# Shaping a minibinder against a Ferroglobus DsrE family protein

The target is a DsrE family protein from Ferroglobus: MAEKKLVFVLSKGLNYPDIARTTLMLAALSANLGIKTTVFCFQDGVEIMVKGALDKEEVKPGVPTIRQRLNEAIEAGVKIYVCSQTLVVRKIKEEDIIDEVEVAGAATFIYLALEADKVICIG

The starting minibinder is: SNFSEEQKEKLEKLIEFIEEELEFEEEWLEEMEEEGGYDEEDIEEQRELIQILKEFLEVLREMLGS

Predicted complex (target, then binder):
């Protein structure tokens, strides 16, 4: 299989949970197909990566949680970054971000986007 | 294409799954637009969800046809 690279931009969180869950689900499915898959988080997408943030998620019967979809994406090998500028603007300390994701800036995003076969961005 | 037969079947089944999800979400959007209980942000969220599915489907179809 020719190696494809896919970048998902996630800028929605608990206020638009269907978008967050779907983005993470598709990222996991992509990685399970063997696609080199990245989720790059901006804005509200960064806030769901703060330790304890997903404890506030409303659980609806029959609907997978953002936490479940995130864990599936991590297990599938999806690489997850959070925007360093969002951390500065929203006064989020890097130490408060979950260990499974990395902090990165605009230069990293640009290199990932230029290397990717597709950037899926909503918003 | 360098796909094994198993990989091709898996990709085709995933495309069908995403196509079915897309159809459901498009029908739901039509219902939301016809009903009066949804504000513009709810409708825009549904449109964004549909767009994510369409873009992912495009990637899958390119993989199958390349």
């Amino acid at each position: 299989m020719a190696e494809k690279k896919l970048v998902f931009v996630l800028s929605k969180g608990l206020n638009y949970p269907d978008i967050a869950r779907t983005t993470l689900m598709l990222a996991a499915l992509s990685a399970n197909l063997g696609i080199k898959t990245t989720v790059f988080c901006f804005q509200d997408g960064v806030e769901i990566m703060v330790k304890g943030a997903l404890d506030k998620e409303e659980v609806k019967p029959g609907v997978p949680t953002i936490r479940q979809r995130l864990n599936e994406a991590i297990e599938a090998g999806v690489k997850i970054y959070v925007c360093s500028q969002t951390l500065v603007v929203r006064k989020i300390k890097e130490e408060d971000i979950i260990d499974e994701v990395e902090v990165a800036g605009a230069a990293t995003f640009i290199y990932l986007a230029l290397e990717a076969d597709k950037v899926i961005c909503i918003g | 294409s360098n796909f094994s037969e198993e990989q091709k079947e898996k990709l085709e089944k995933l495309i069908e799954f995403i196509e079915e999800e897309l159809e459901f979400e498009e029908e739901w959007l039509e219902e939301m637009e016809e009903e009066g209980g949804y504000d513009e942000e709810d409708i825009e969220e549904q449109r964004e969800l549909i767009q994510i599915l369409k873009e992912f489907l495009e990637v899958l179809r390119e993989m199958l046809g390349s």

Every structure and every verdict on binding here comes from computation, not measurement.

## The aromatic site and its surroundings

In the binder's second helix, F56 rests against target L6, F8, L26, S30 and I120. Is F56Y a gain or a loss for predicted binding? Seemingly a gain, and it becomes the baseline. Tyrosine retains most of the packing and hydrogen-bonds to target S30, suggesting that its hydroxyl suits this polar spot in a greasy surface.

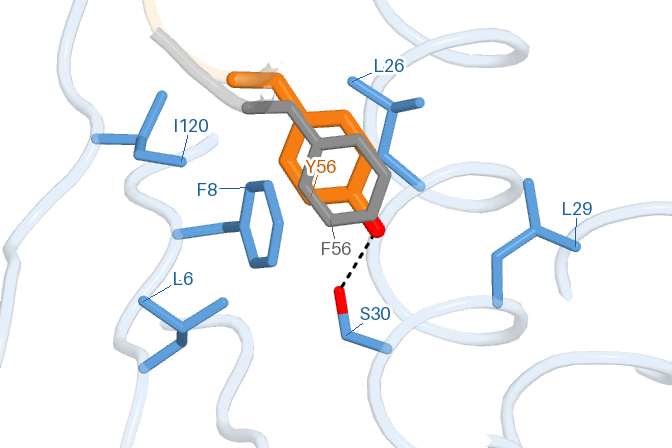
F56Y beside target F8, L26, S30 and I120, with the old side chain gray, the new one orange and target residues blue. Here and below, any dashes link polar atoms that lie close in one sampled model; some don't hold up in repeat predictions, and the text doesn't count them.

Binder N2 touches target M1, while E48, in the second helix, lies against target I19 and I122 and forms a salt bridge with K12. Does N2A+E48M weaken the modelled interaction? No, it tightens greatly, and both mutations stay. Binder A2 still touches target M1, and M48 packs against target K12, Y16, I19 and I122. A nonpolar chain plausibly suits those isoleucines better, though neither mutation is tested alone.

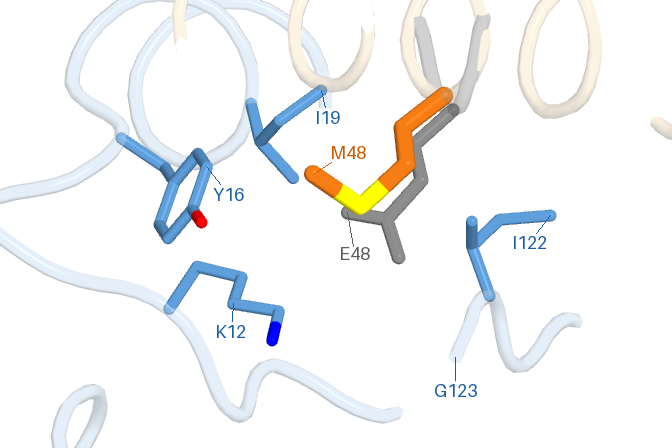
E48M among target K12, Y16, I19 and I122.

Binder F17, in the first helix, grazes target L29, and E62 has no lasting contact. Would F17I+E62S beat the baseline in predicted binding? Probably not; it falls short. Neither replacement holds on to the target, and the contacts do little to explain the decline.

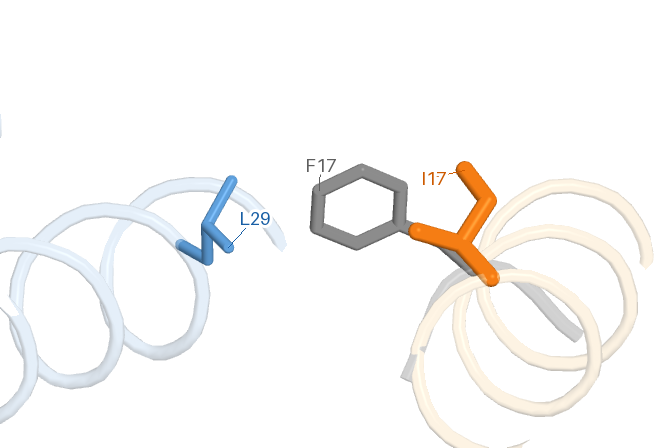
F17I near target L29.

Binder I50 sits in the second helix without steadily touching the target. How would you describe the predicted impact of I50V? Positive, most likely, and it is carried forward. Valine makes no steady contact either, so the contacts leave this gain unexplained.

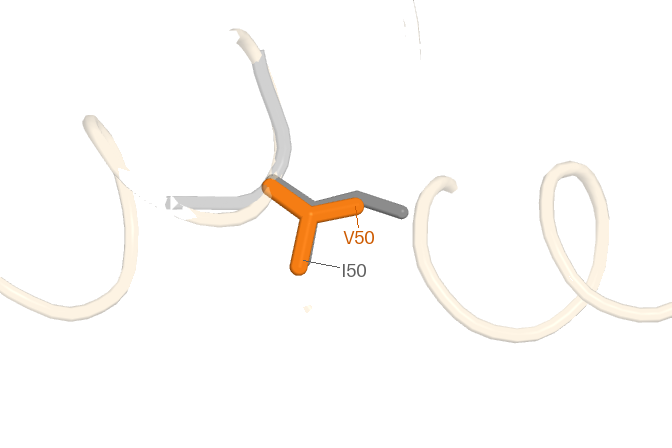
I50V, with no target residue close enough to be drawn.

Binder I18 brushes target L26, and V59 meets target K118 and I120. Is I18P+V59F a gain or a loss? The prediction is a large loss. P18 loses touch with the target, while F59 reaches target L6, I35 and K118. Proline lacks the backbone NH that a helix needs and may disrupt the first helix, but the bulkier F59 could share the blame.

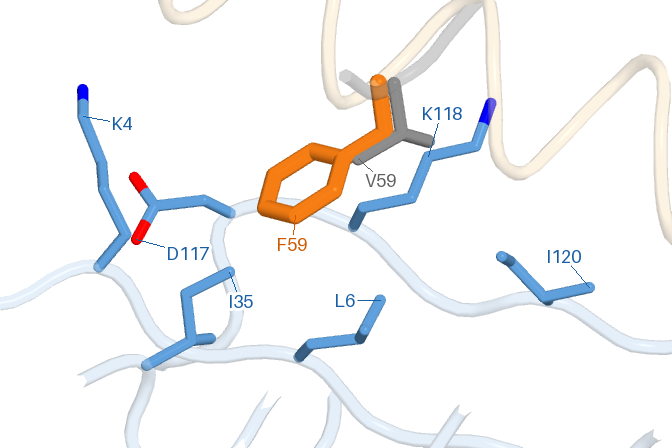
V59F beside target L6, I35, K118 and I120.

On the binder, A2 touches target M1, Y56 bonds to target S30, and S66 skims target K4. E45 lies along target Y16, D18 and I19, hydrogen-bonding to the D18 backbone. Does A2I+E45D+Y56F+S66T weaken the computed interaction? Yes, severely. I2 and T66 have no stable partners, D45 trades the backbone bond for a salt bridge with target K12, and F56 cannot bond to target S30. Undoing the first round probably contributes, though its share is unknown.

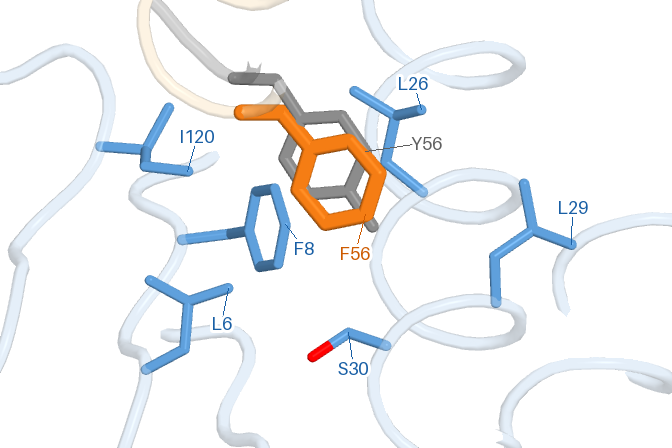
Y56F beside target F8, L26, S30 and I120.

## The end of the second helix and the central patch

Binder M63 leans on target K4 and I35. Would M63W outdo the baseline in predicted binding? Most likely, yes, and it takes over. Tryptophan keeps those partners and adds target L6, D117 and K118. Its broad ring probably covers more surface, including the nonpolar stems of the lysines.

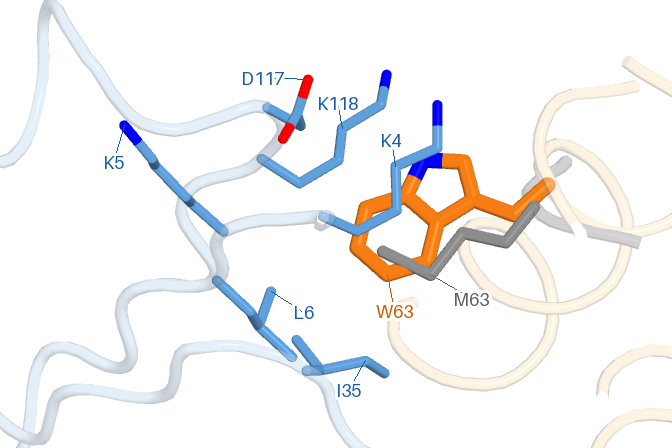
M63W among target K4, L6, I35, D117 and K118.

Binder K10 touches target L33, I52 meets target T23, L26 and I122, V59 rests on target K118, and S66 barely reaches target K4. What does K10Q+I52L+V59I+S66E do to predicted binding? It helps, and all are kept. Q10 stays on target L33, L52 exchanges target T23 for T22, I59 adds target I120, and E66 forms a salt bridge with target K4. Snugger packing may be responsible, but the credit belongs to the group.

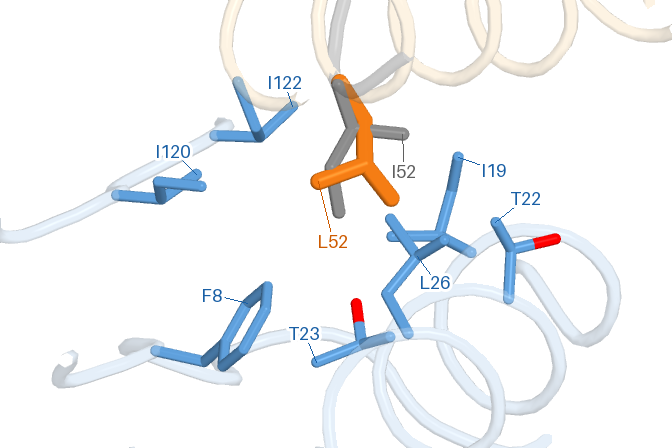
I52L near target T22, T23, L26 and I122.

Binder Y56 now packs against target L6, F8, L26 and I120 while bonding to S30. Is Y56R a gain or a loss? Seemingly a heavy loss: the prediction no longer places the binder reliably. Arginine can donate hydrogen bonds, but it removes the ring and brings charge to a mostly hydrophobic site, which is probably costly.

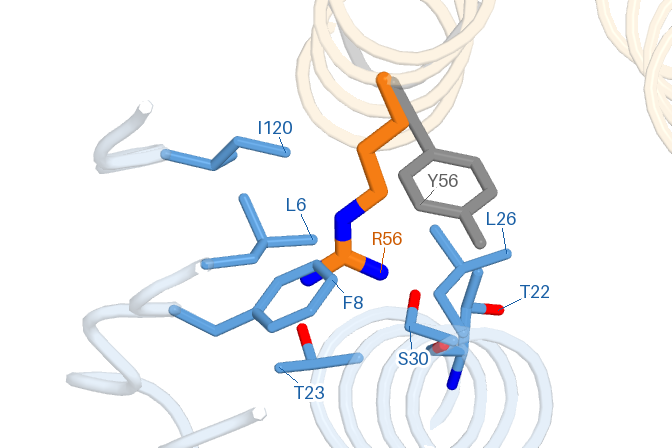
Y56R overlaid on the baseline's pose, near target F8, L26, S30 and I120.

Binder L14 touches target L29, E45 bonds to the target's D18 backbone, Y56 occupies the site by target S30, and W63 covers target K4, I35 and K118. Does L14F+E45R+Y56A+W63K weaken the predicted interaction? Yes, drastically, leaving no trustworthy arrangement from which to read contacts. Stripping the rings from positions 56 and 63 is a plausible cause, though no mutation is isolated.

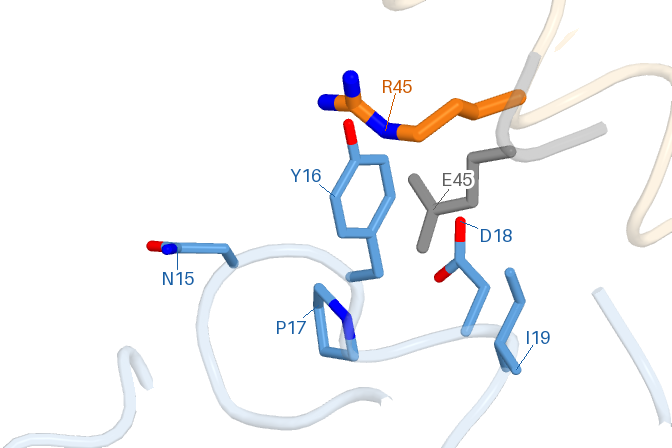
E45R near target Y16, D18 and I19.

## The rim of the interface

Binder Q7 hydrogen-bonds to the backbone of target L33, E41 grazes target Y16, E55 touches target I122, and E66 pairs with target K4. Would Q7F+E41D+E55M+E66K beat the baseline? Probably not; predicted binding drops. F7 packs against target L33 without the hydrogen bond, D41 still grazes target Y16, M55 adds target I120, and K66 loses the salt bridge. The added packing may not repay the lost polar contacts, and K66 may repel target K4.

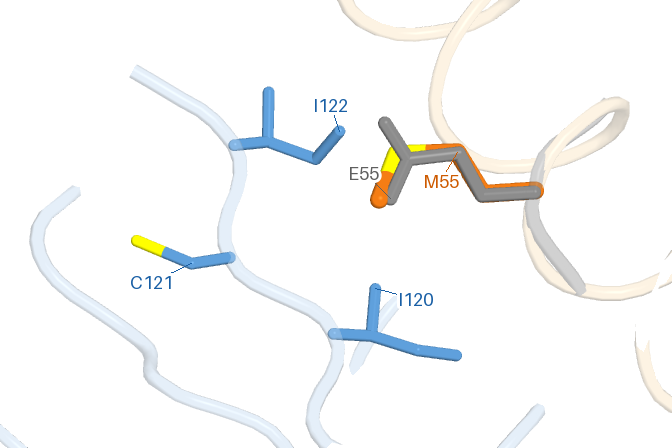
E55M beside target I120 and I122.

Binder E41 skims target Y16, M48 spans target K12, Y16, I19 and I122, L49 touches target T22, and E66 pairs with target K4. What is the computed impact of E41A+M48L+L49E+E66D? Negligible, most likely, so the baseline stands. A41 still skims target Y16, L48 loses only target K12, E49 hydrogen-bonds to target T22, and D66 preserves the salt bridge. Each replacement seems to fill much the same role.

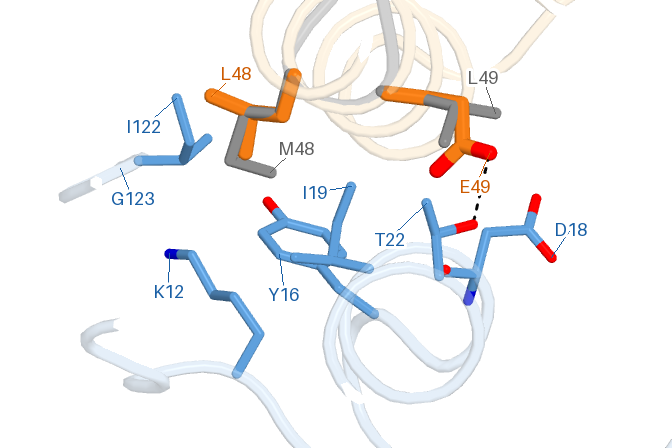
M48L and L49E near target K12, Y16, I19, T22 and I122.

Binder L14 rests on target L29, and L53 on target L26. Is L14V+L53K a gain or a loss for predicted binding? Seemingly neither, and it is set aside. V14 shifts to target L33 and K53 to target T22, so new contacts may offset the old ones.

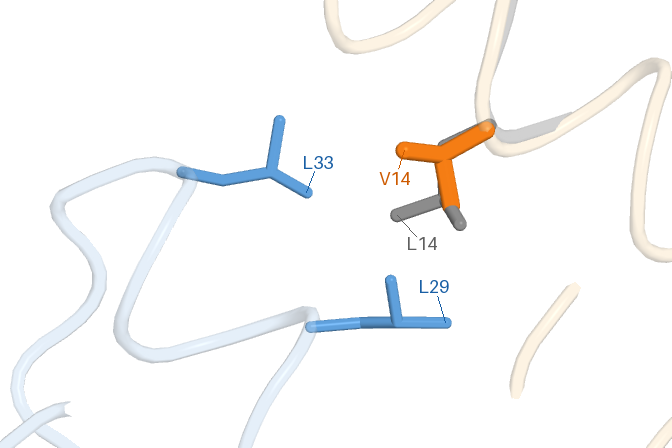
L14V near target L29 and L33.

In the binder's opening loop, F3 touches target K4 and I35. Does F3Y weaken the modelled interaction? No, it is essentially unaffected, and F3 stays. Tyrosine meets target M1 instead, suggesting that this loop has no strict need for one partner.

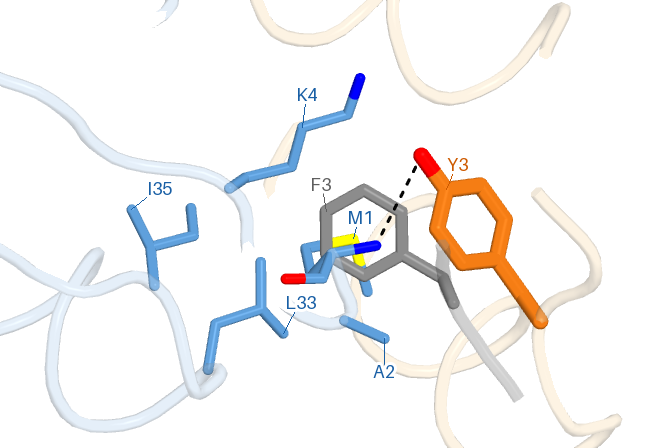
F3Y near target M1, K4 and I35.

Binder Q10 touches target L33, and M48 sits against target K12, Y16, I19 and I122. Would Q10R+M48L surpass the baseline? Probably not; they are predicted to be even, and the baseline remains. R10 adds a hydrogen bond to the backbone of target N32, while L48 swaps target K12 for G123. Leucine again appears an adequate substitute, although always in company with other mutations.

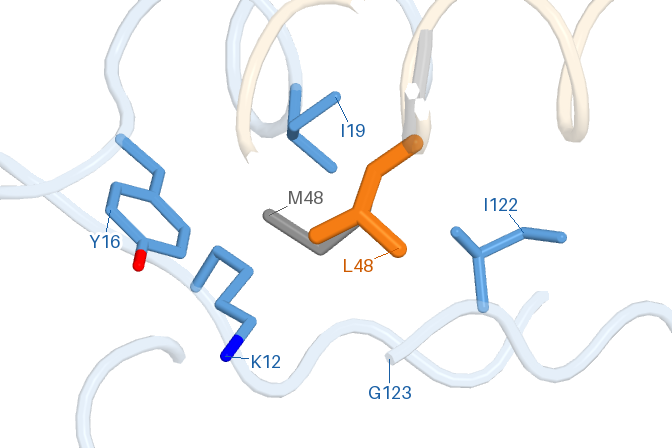
M48L among target K12, Y16, I19, I122 and G123.

Binder E66, at the chain's tip, forms a salt bridge with target K4. How does E66S affect predicted binding? Hardly at all, so E66 is retained. Serine has no steady contact, implying that the bridge is worth little and that the earlier gain accompanying S66E probably came from the other mutations.

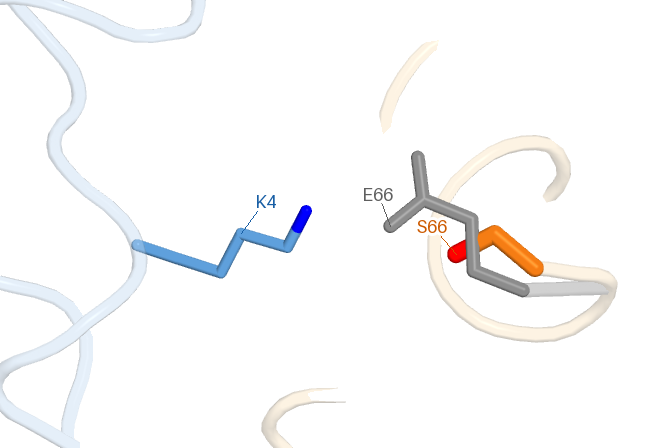
E66S near target K4.

## What this target wants

The best design comes from the eighth round and is predicted to bind far better than the start, with a confidently modelled interface. It carries N2A+K10Q+E48M+I50V+I52L+F56Y+V59I+M63W+S66E.

Its sequence is: SAFSEEQKEQLEKLIEFIEEELEFEEEWLEEMEEEGGYDEEDIEEQRMLVQLLKEYLEILREWLGE

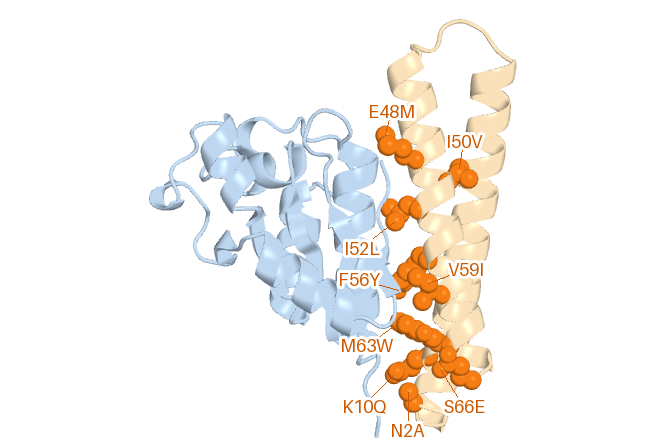
The whole final complex, with the target pale blue, the binder pale orange and side chains that differ from the start as orange spheres.

The predictions favor a binder whose second helix carries most of the interface. Position 56 does best with tyrosine, packing against target F8, L26 and I120 while bonding to S30. Position 63 prefers tryptophan to methionine over target K4, I35 and K118. Nonpolar side chains appear to suit the positions around them: methionine or leucine at 48 against target I19 and I122, leucine at 52 and isoleucine at 59, though these were tested only in combinations. Valine at 50 is favored for reasons the contacts do not reveal.

Binder Q7 and E45 bond to the target's backbone and are prudent to keep, while positions 3 and 66 tolerate the substitutions tried alone. Above all, the predictions argue against arginine at 56. More tentatively, they discourage removing the rings at 56 and 63 or placing proline within the first helix.